The target is a DUF4890 domain-containing protein from Bacteroides sp. OF04-15BH.

Target sequence: MAALVMMSWQSMQAQNKTRERKPLTTEQKVERSVGRMTKELSLNEDQIQKITALYQEYFKSVEGLARGDEKMKEARQKLNEGIKAVLTEEQQILWKQQKTRQRPQKPQGGE

Starting minibinder sequence: NFSHSELMALIARLFRRLRILNRRIDRTYRKIDSYEQAALMADGDEGTEIDRWIIILERRLRRYQRRFRRTDRELQAL

All structures and effects on binding described here are computed, not measured in an experiment.

## Mutant 1

What does R27L/E58D, one substitution in each binder helix, do to the starting design?

Result: Predicted binding is reduced, so the starting design remains the reference, the best design so far. Binder Glu58 forms a salt bridge with target Arg67, which aspartate loses, probably because it is one carbon shorter. Binder position 27 has no lasting contact as either arginine or leucine.

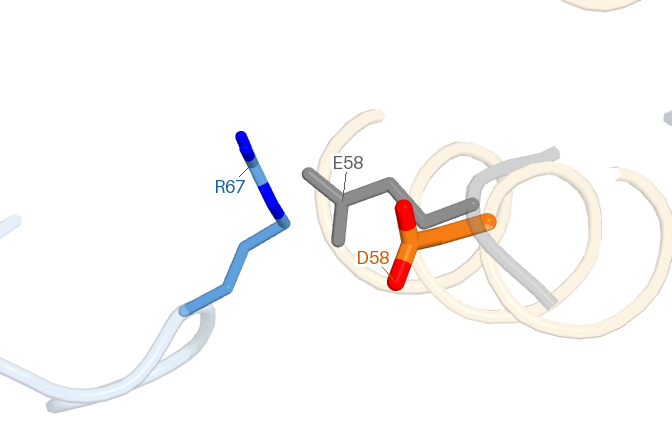
E58D beside target Arg67, with the old side chain in gray, the new one in orange and the target in blue. Here and below, any dashes link polar atoms that lie close in one sampled model; the description keeps to bonds found in a majority of the models.

## Mutant 2

How does F15L/L75A, which shrinks a hydrophobic side chain in each helix, compare?

Result: Predicted binding is essentially unchanged, and the reference stays. Binder Phe15 and Leu75 both rest against target Trp9. Ala75 only grazes it, while Leu15 keeps the contact and adds target Val5, which may compensate.

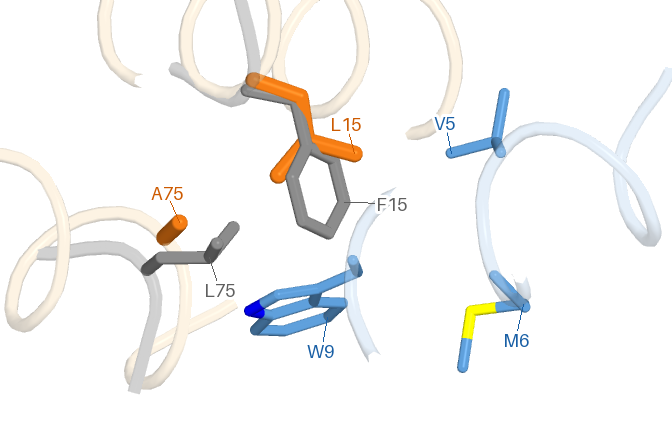
F15L and L75A with target Val5, Met6 and Trp9.

## Mutant 3

What happens when F15Y/Y64W enlarges an aromatic residue in each helix?

Result: The mutant ranks about level with the reference and is not kept. Binder Tyr15 adds target Val5, Ser8 and Met12 to its Trp9 contact, and binder Trp64 reaches target Gly110 as well as Glu111. The wider coverage brings no evident benefit.

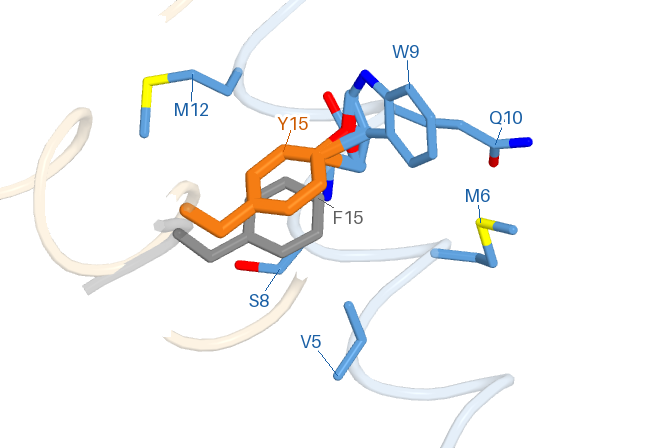
F15Y among target Val5, Ser8, Trp9 and Met12.

## Mutant 4

What if A12E/A39R replaces two first-helix alanines with charged residues?

Result: Predicted binding is improved, and this becomes the reference. Binder Glu12 meets target Met12, where alanine had no stable partner. Binder Arg39 lies against target Arg76, replacing a backbone hydrogen bond and bringing two positive charges together. The binder also shifts, and its Asn22 now bonds to the backbone of target Arg19. Added packing or the new placement may outweigh the repulsion, but neither substitution can be credited alone.

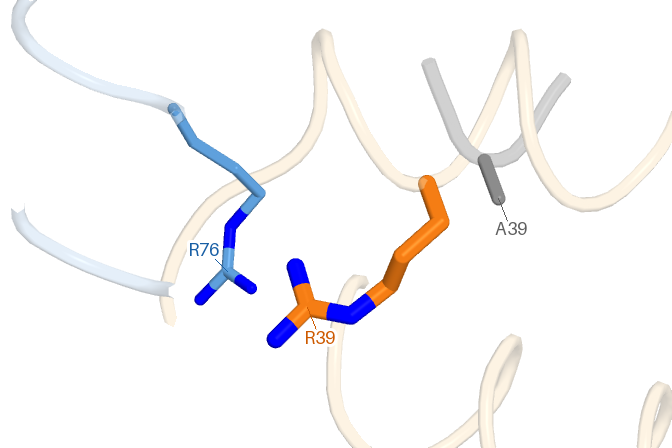
A39R beside target Arg76.

## Mutant 5

How does the design respond to W53E/Y64L, which replaces two second-helix aromatics?

Result: Computed binding goes down sharply, and both substitutions are dropped. Binder Trp53 lies along target Pro104, Gln105, Lys106 and Pro107, whereas Glu53 offers only a salt bridge to Lys106. Leu64 loses the hydrogen bond from binder Tyr64 to the backbone of target Gly110. Aromatic rings stack well on prolines, so a charge pair may be a poor exchange here.

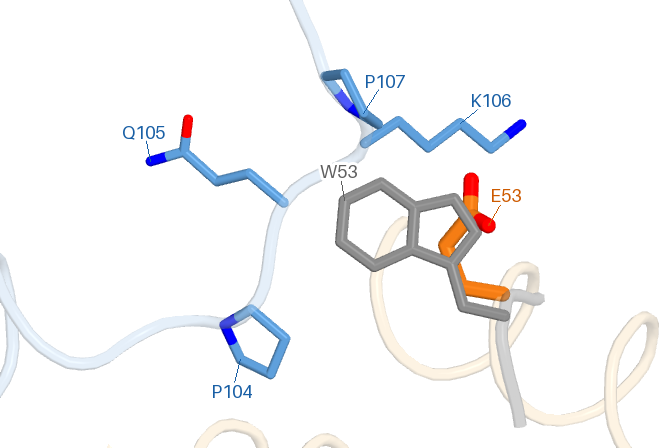
W53E with target Pro104, Gln105, Lys106 and Pro107.

## Mutant 6

Where does F15L/R39V, with two smaller side chains in the first helix, rank?

Result: It ranks lower, and the reference stands. The binder moves, and its residue 15 trades target Met12, Gln13 and Asn16 for Val5 and Trp9. Val39 still touches target Arg76, without the like charge, but binder Asn22 loses its bonds to the backbone of target Arg19 and Arg21. That indirect loss may contribute.

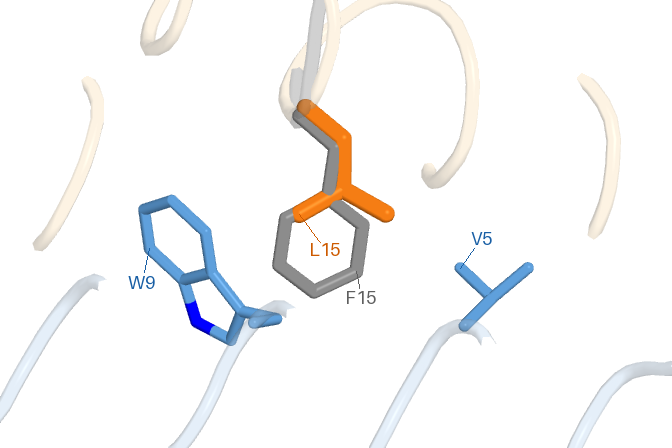
F15L near target Val5 and Trp9, with the old binder overlaid on the new pose.

## Mutant 7

What comes of I11Q/L40Q, which makes two hydrophobic first-helix positions polar?

Result: Computed binding goes up, and both substitutions join A12E/A39R in the reference. Binder Gln11 gives up isoleucine's contacts with target Trp9 and Met12. Gln40 leaves target Arg76 but keeps leucine's packing against Tyr58 and its backbone hydrogen bond to Asn80. Nearby, binder Gln37 gains a hydrogen bond to target Arg36. Glutamine may suit these partly polar surroundings, though the contacts do not clearly explain the gain.

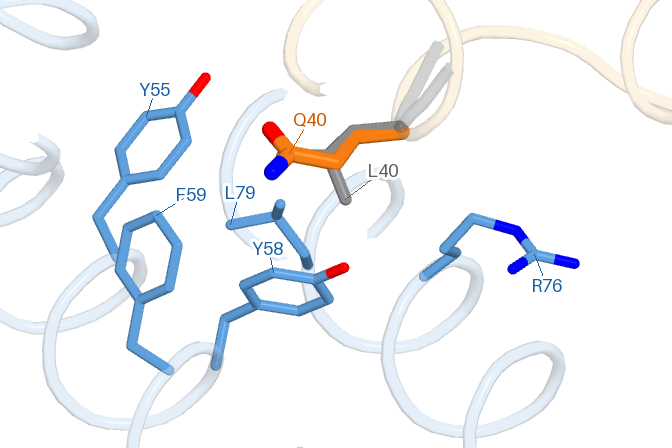
L40Q among target Tyr55, Tyr58, Phe59, Arg76 and Leu79.

## Mutant 8

What is the effect of Y29R/Y64L, which replaces a tyrosine in each helix?

Result: Predicted binding is greatly reduced, so the reference is retained. Binder Arg29 keeps tyrosine's contacts with target Lys22 and Pro23 and adds hydrogen bonds to the target backbone. Leu64 loses only a glancing contact with target Gly110 and Glu111. These changes hardly explain so large a drop, although binder Leu18 and Arg30 also lose contacts with target Thr18 and Arg32, respectively.

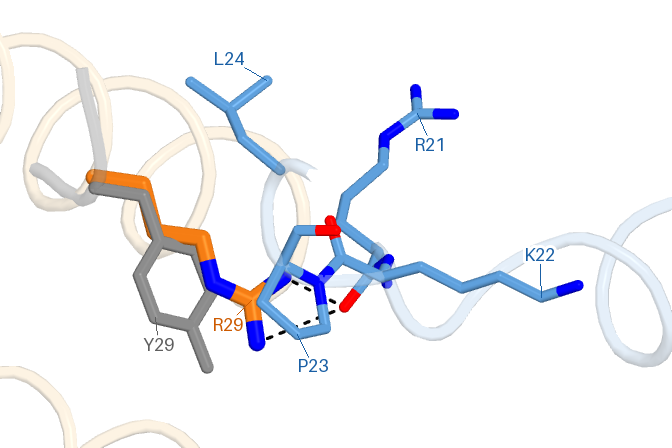
Y29R beside target Arg21, Lys22, Pro23 and Leu24.

## Mutant 9

How does Y29R/R39E, adding one charge to the first helix and reversing another, fare?

Result: It ranks far lower and is set aside. Binder Glu39 turns the like-charge pairing with target Arg76 into a salt bridge. However, the binder shifts, and its Arg29 leaves target Lys22 and Pro23 to sit beside the positive Arg19. The rearrangement may cost more than the bridge provides.

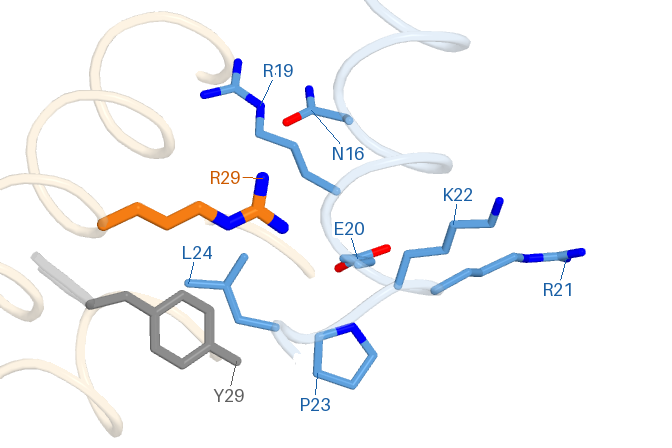
Y29R with target Asn16 and Arg19 through Leu24.

## Mutant 10

What does Q40L/F68L, placing a leucine in each helix, change?

Result: Computed binding falls steeply, and neither leucine is kept. Restored binder Leu40 adds target Tyr55, Arg76 and Leu79 to its Tyr58 contact. Binder Phe68 spans target Thr18, Arg19 and Glu20, but Leu68 reaches only Glu20, and binder Leu18 and Asn22 lose contacts on the same loop. The ring may help seat that loop, though its role is not isolated.

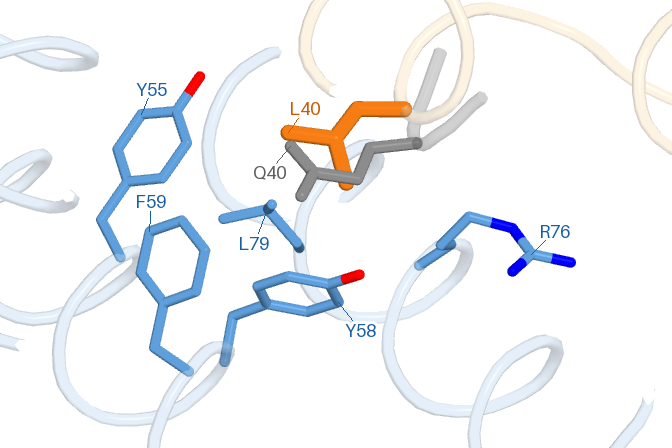
Q40L among target Tyr55, Tyr58, Phe59, Arg76 and Leu79.

## Mutant 11

What follows when A38K/I56M lengthens a side chain in each helix?

Result: Predicted binding holds about steady, leaving the reference in place. Binder Lys38 touches target Pro104 as alanine does, though its charge lies near target Arg36. Met56 contacts target Lys106 instead of Pro107. Both still meet the target's tail, which may be why they are tolerated.

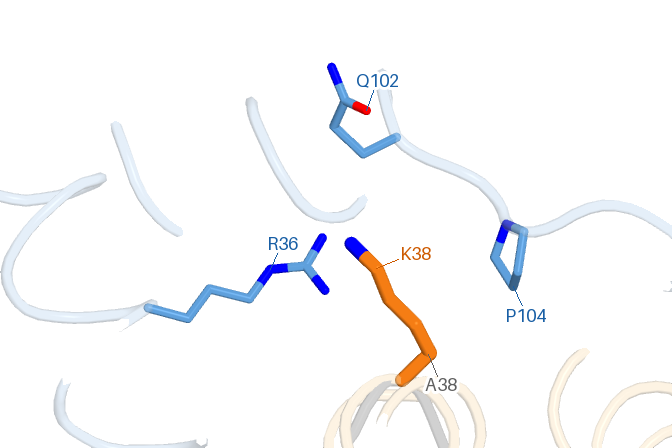
A38K with target Arg36, Gln102 and Pro104.

## Mutant 12

How does Q37E/R39A, which makes the first helix more negative, compare?

Result: Predicted binding is reduced, and the mutant is not adopted. Binder Glu37 replaces a hydrogen bond to target Arg36 with salt bridges to Arg32 and Arg36 and a hydrogen bond to Ser33. Meanwhile, Ala39 scarcely reaches target Arg76, and binder Arg30 loses its hold on target Arg32. The new charge pairs apparently do not cover these losses.

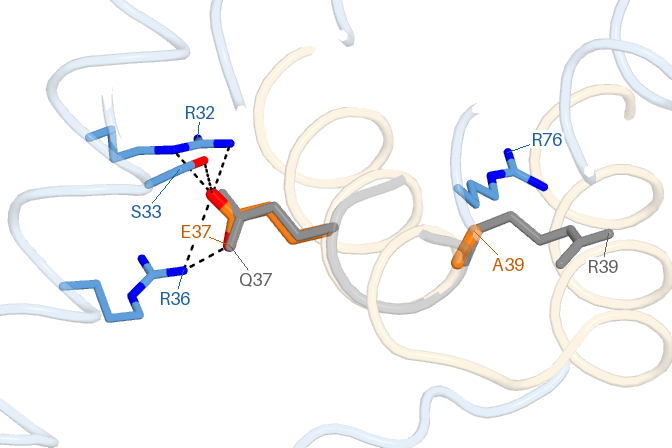
Q37E and R39A with target Arg32, Ser33, Arg36 and Arg76.

## Mutant 13

What about F15Y/R69H, adding a hydroxyl in the first helix and a histidine in the second?

Result: Computed binding is about the same, and the reference carries on. Either ring at binder position 15 only brushes target Thr18. His69 replaces arginine's salt bridge to target Glu20 with a hydrogen bond, which seems an adequate substitute.

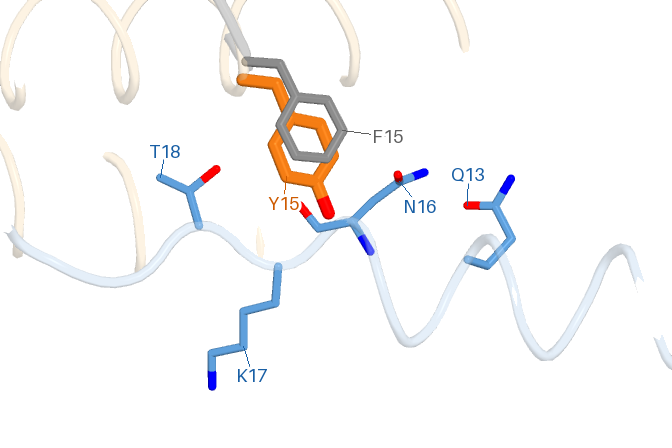
F15Y near target Gln13, Asn16, Lys17 and Thr18.

## Mutant 14

What happens with E36R/R67Y, a charge reversal in the first helix and a charge removal in the second?

Result: The mutant ranks far lower and is discarded. In the reference, binder Glu36 lies at the edge of contact with target Lys29 and Arg67, while the binder's own Arg67 pairs with target Glu111. The mutant complex cannot be modelled reliably, so its contacts are unknown. Repulsion at position 36 and loss of the salt bridge are plausible causes.

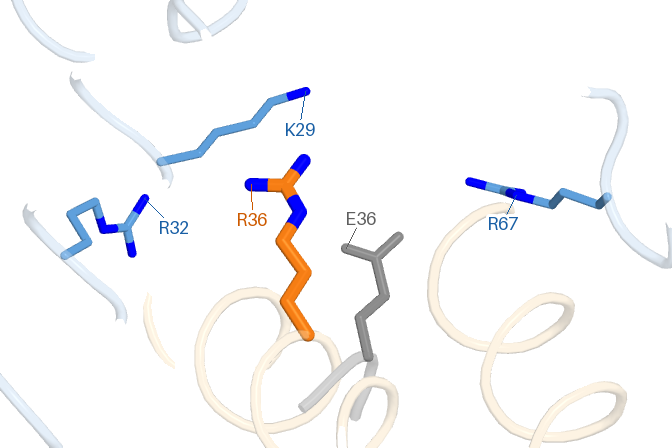
E36R with target Lys29, Arg32 and Arg67.

## Mutant 15

Where does Y29Q/R39E, putting an amide and an acid in the first helix, rank?

Result: It ranks much lower than the reference, which stays. Binder Gln29 loses tyrosine's packing against target Lys22 and Pro23 and only skims Arg19 through Arg21. Glu39 again bridges to target Arg76, and again the binder shifts. A neutral residue at 29 thus fails to rescue the pair, suggesting that the missing ring, Glu39 or both are responsible.

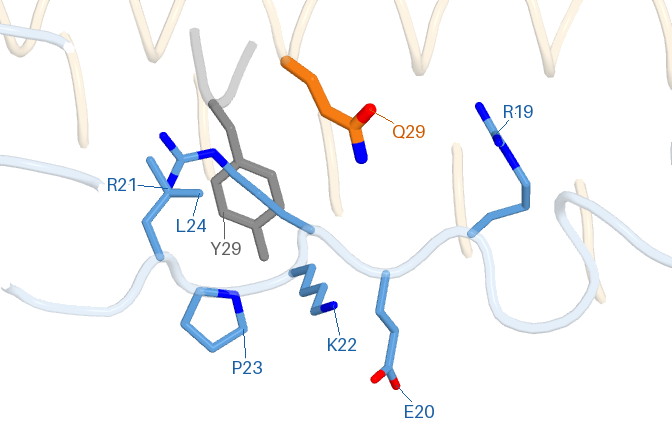
Y29Q beside target Arg19 through Leu24.

## Mutant 16

What does R39V/L57R do by removing an arginine from the first helix and adding one to the second?

Result: Predicted binding is strongly reduced, and neither substitution is carried forward. Binder Val39 still contacts target Arg76 and adds a backbone hydrogen bond, while Arg57 meets target Pro107 as leucine does. The cost may lie farther away, since the binder repositions and its Leu18 and Asn22 lose contacts with target Thr18 through Glu20.

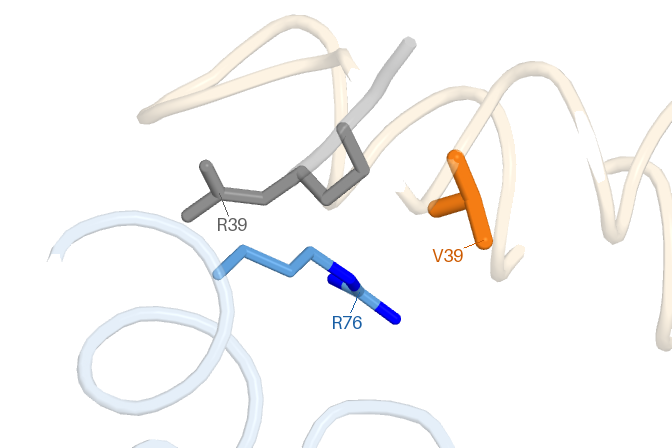
R39V beside target Arg76.

## Mutant 17

How does the design fare when Y35I/W53D replaces an aromatic residue in each helix?

Result: Computed binding goes down, and the reference is kept. Binder Tyr35 and Trp53 both lie against target Pro104 and Pro107, and Tyr35 hydrogen-bonds to the backbone of target Gln105. Neither Ile35 nor Asp53 holds a stable contact, consistent with this proline-rich stretch preferring broad rings.

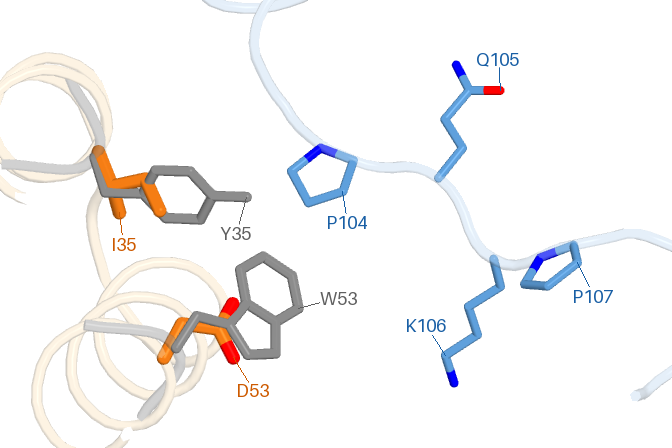
Y35I and W53D with target Pro104, Gln105, Lys106 and Pro107.

## The overall best design

The best design is mutant 7, which carries I11Q/A12E/A39R/L40Q and ranks far higher than the start in predicted binding.

Final sequence: NFSHSELMALQERLFRRLRILNRRIDRTYRKIDSYEQARQMADGDEGTEIDRWIIILERRLRRYQRRFRRTDRELQAL

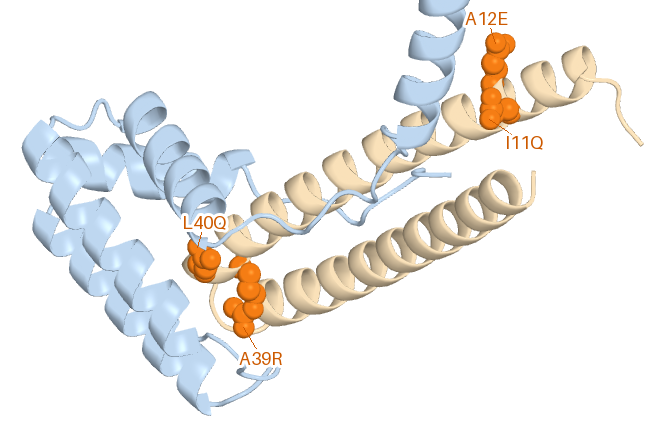
The final complex, with the target in pale blue, the binder in pale orange and side chains that differ from the start as orange spheres.

## What does this target want from a binder?

The predictions favor aromatic side chains against two target loops. Binder Tyr35 and Trp53 cover the tail from target Pro104 to Pro107, supported by binder Ile50, Ile56 and Leu57. Binder Tyr29 and Phe68 cover target Thr18 to Pro23, where the amide of binder Asn22 bonds to the backbone. Acidic binder residues meet target arginines: Asp33 pairs with Arg32, Glu46 with Arg103, and Asp51 and the long Glu58 with Arg67.

Against the target helices bearing Tyr58, Arg76 and Asn80, the favored design has arginine at binder position 39 and glutamine at 40, introduced alongside Glu12 and Gln11. Substitutions always come in pairs here, so single-position preferences are inferences. Binder positions 38, 56, 69 and 75 tolerate the changes tried, as do 15 with tyrosine and 64 with tryptophan.

The predictions argue against removing the loop-facing rings, putting leucine at 64, shortening Glu58 or combining E36R with R67Y. They also caution against judging by charge pairs alone: every mutant that replaces binder Arg39 ranks lower, even those that gain a salt bridge to target Arg76.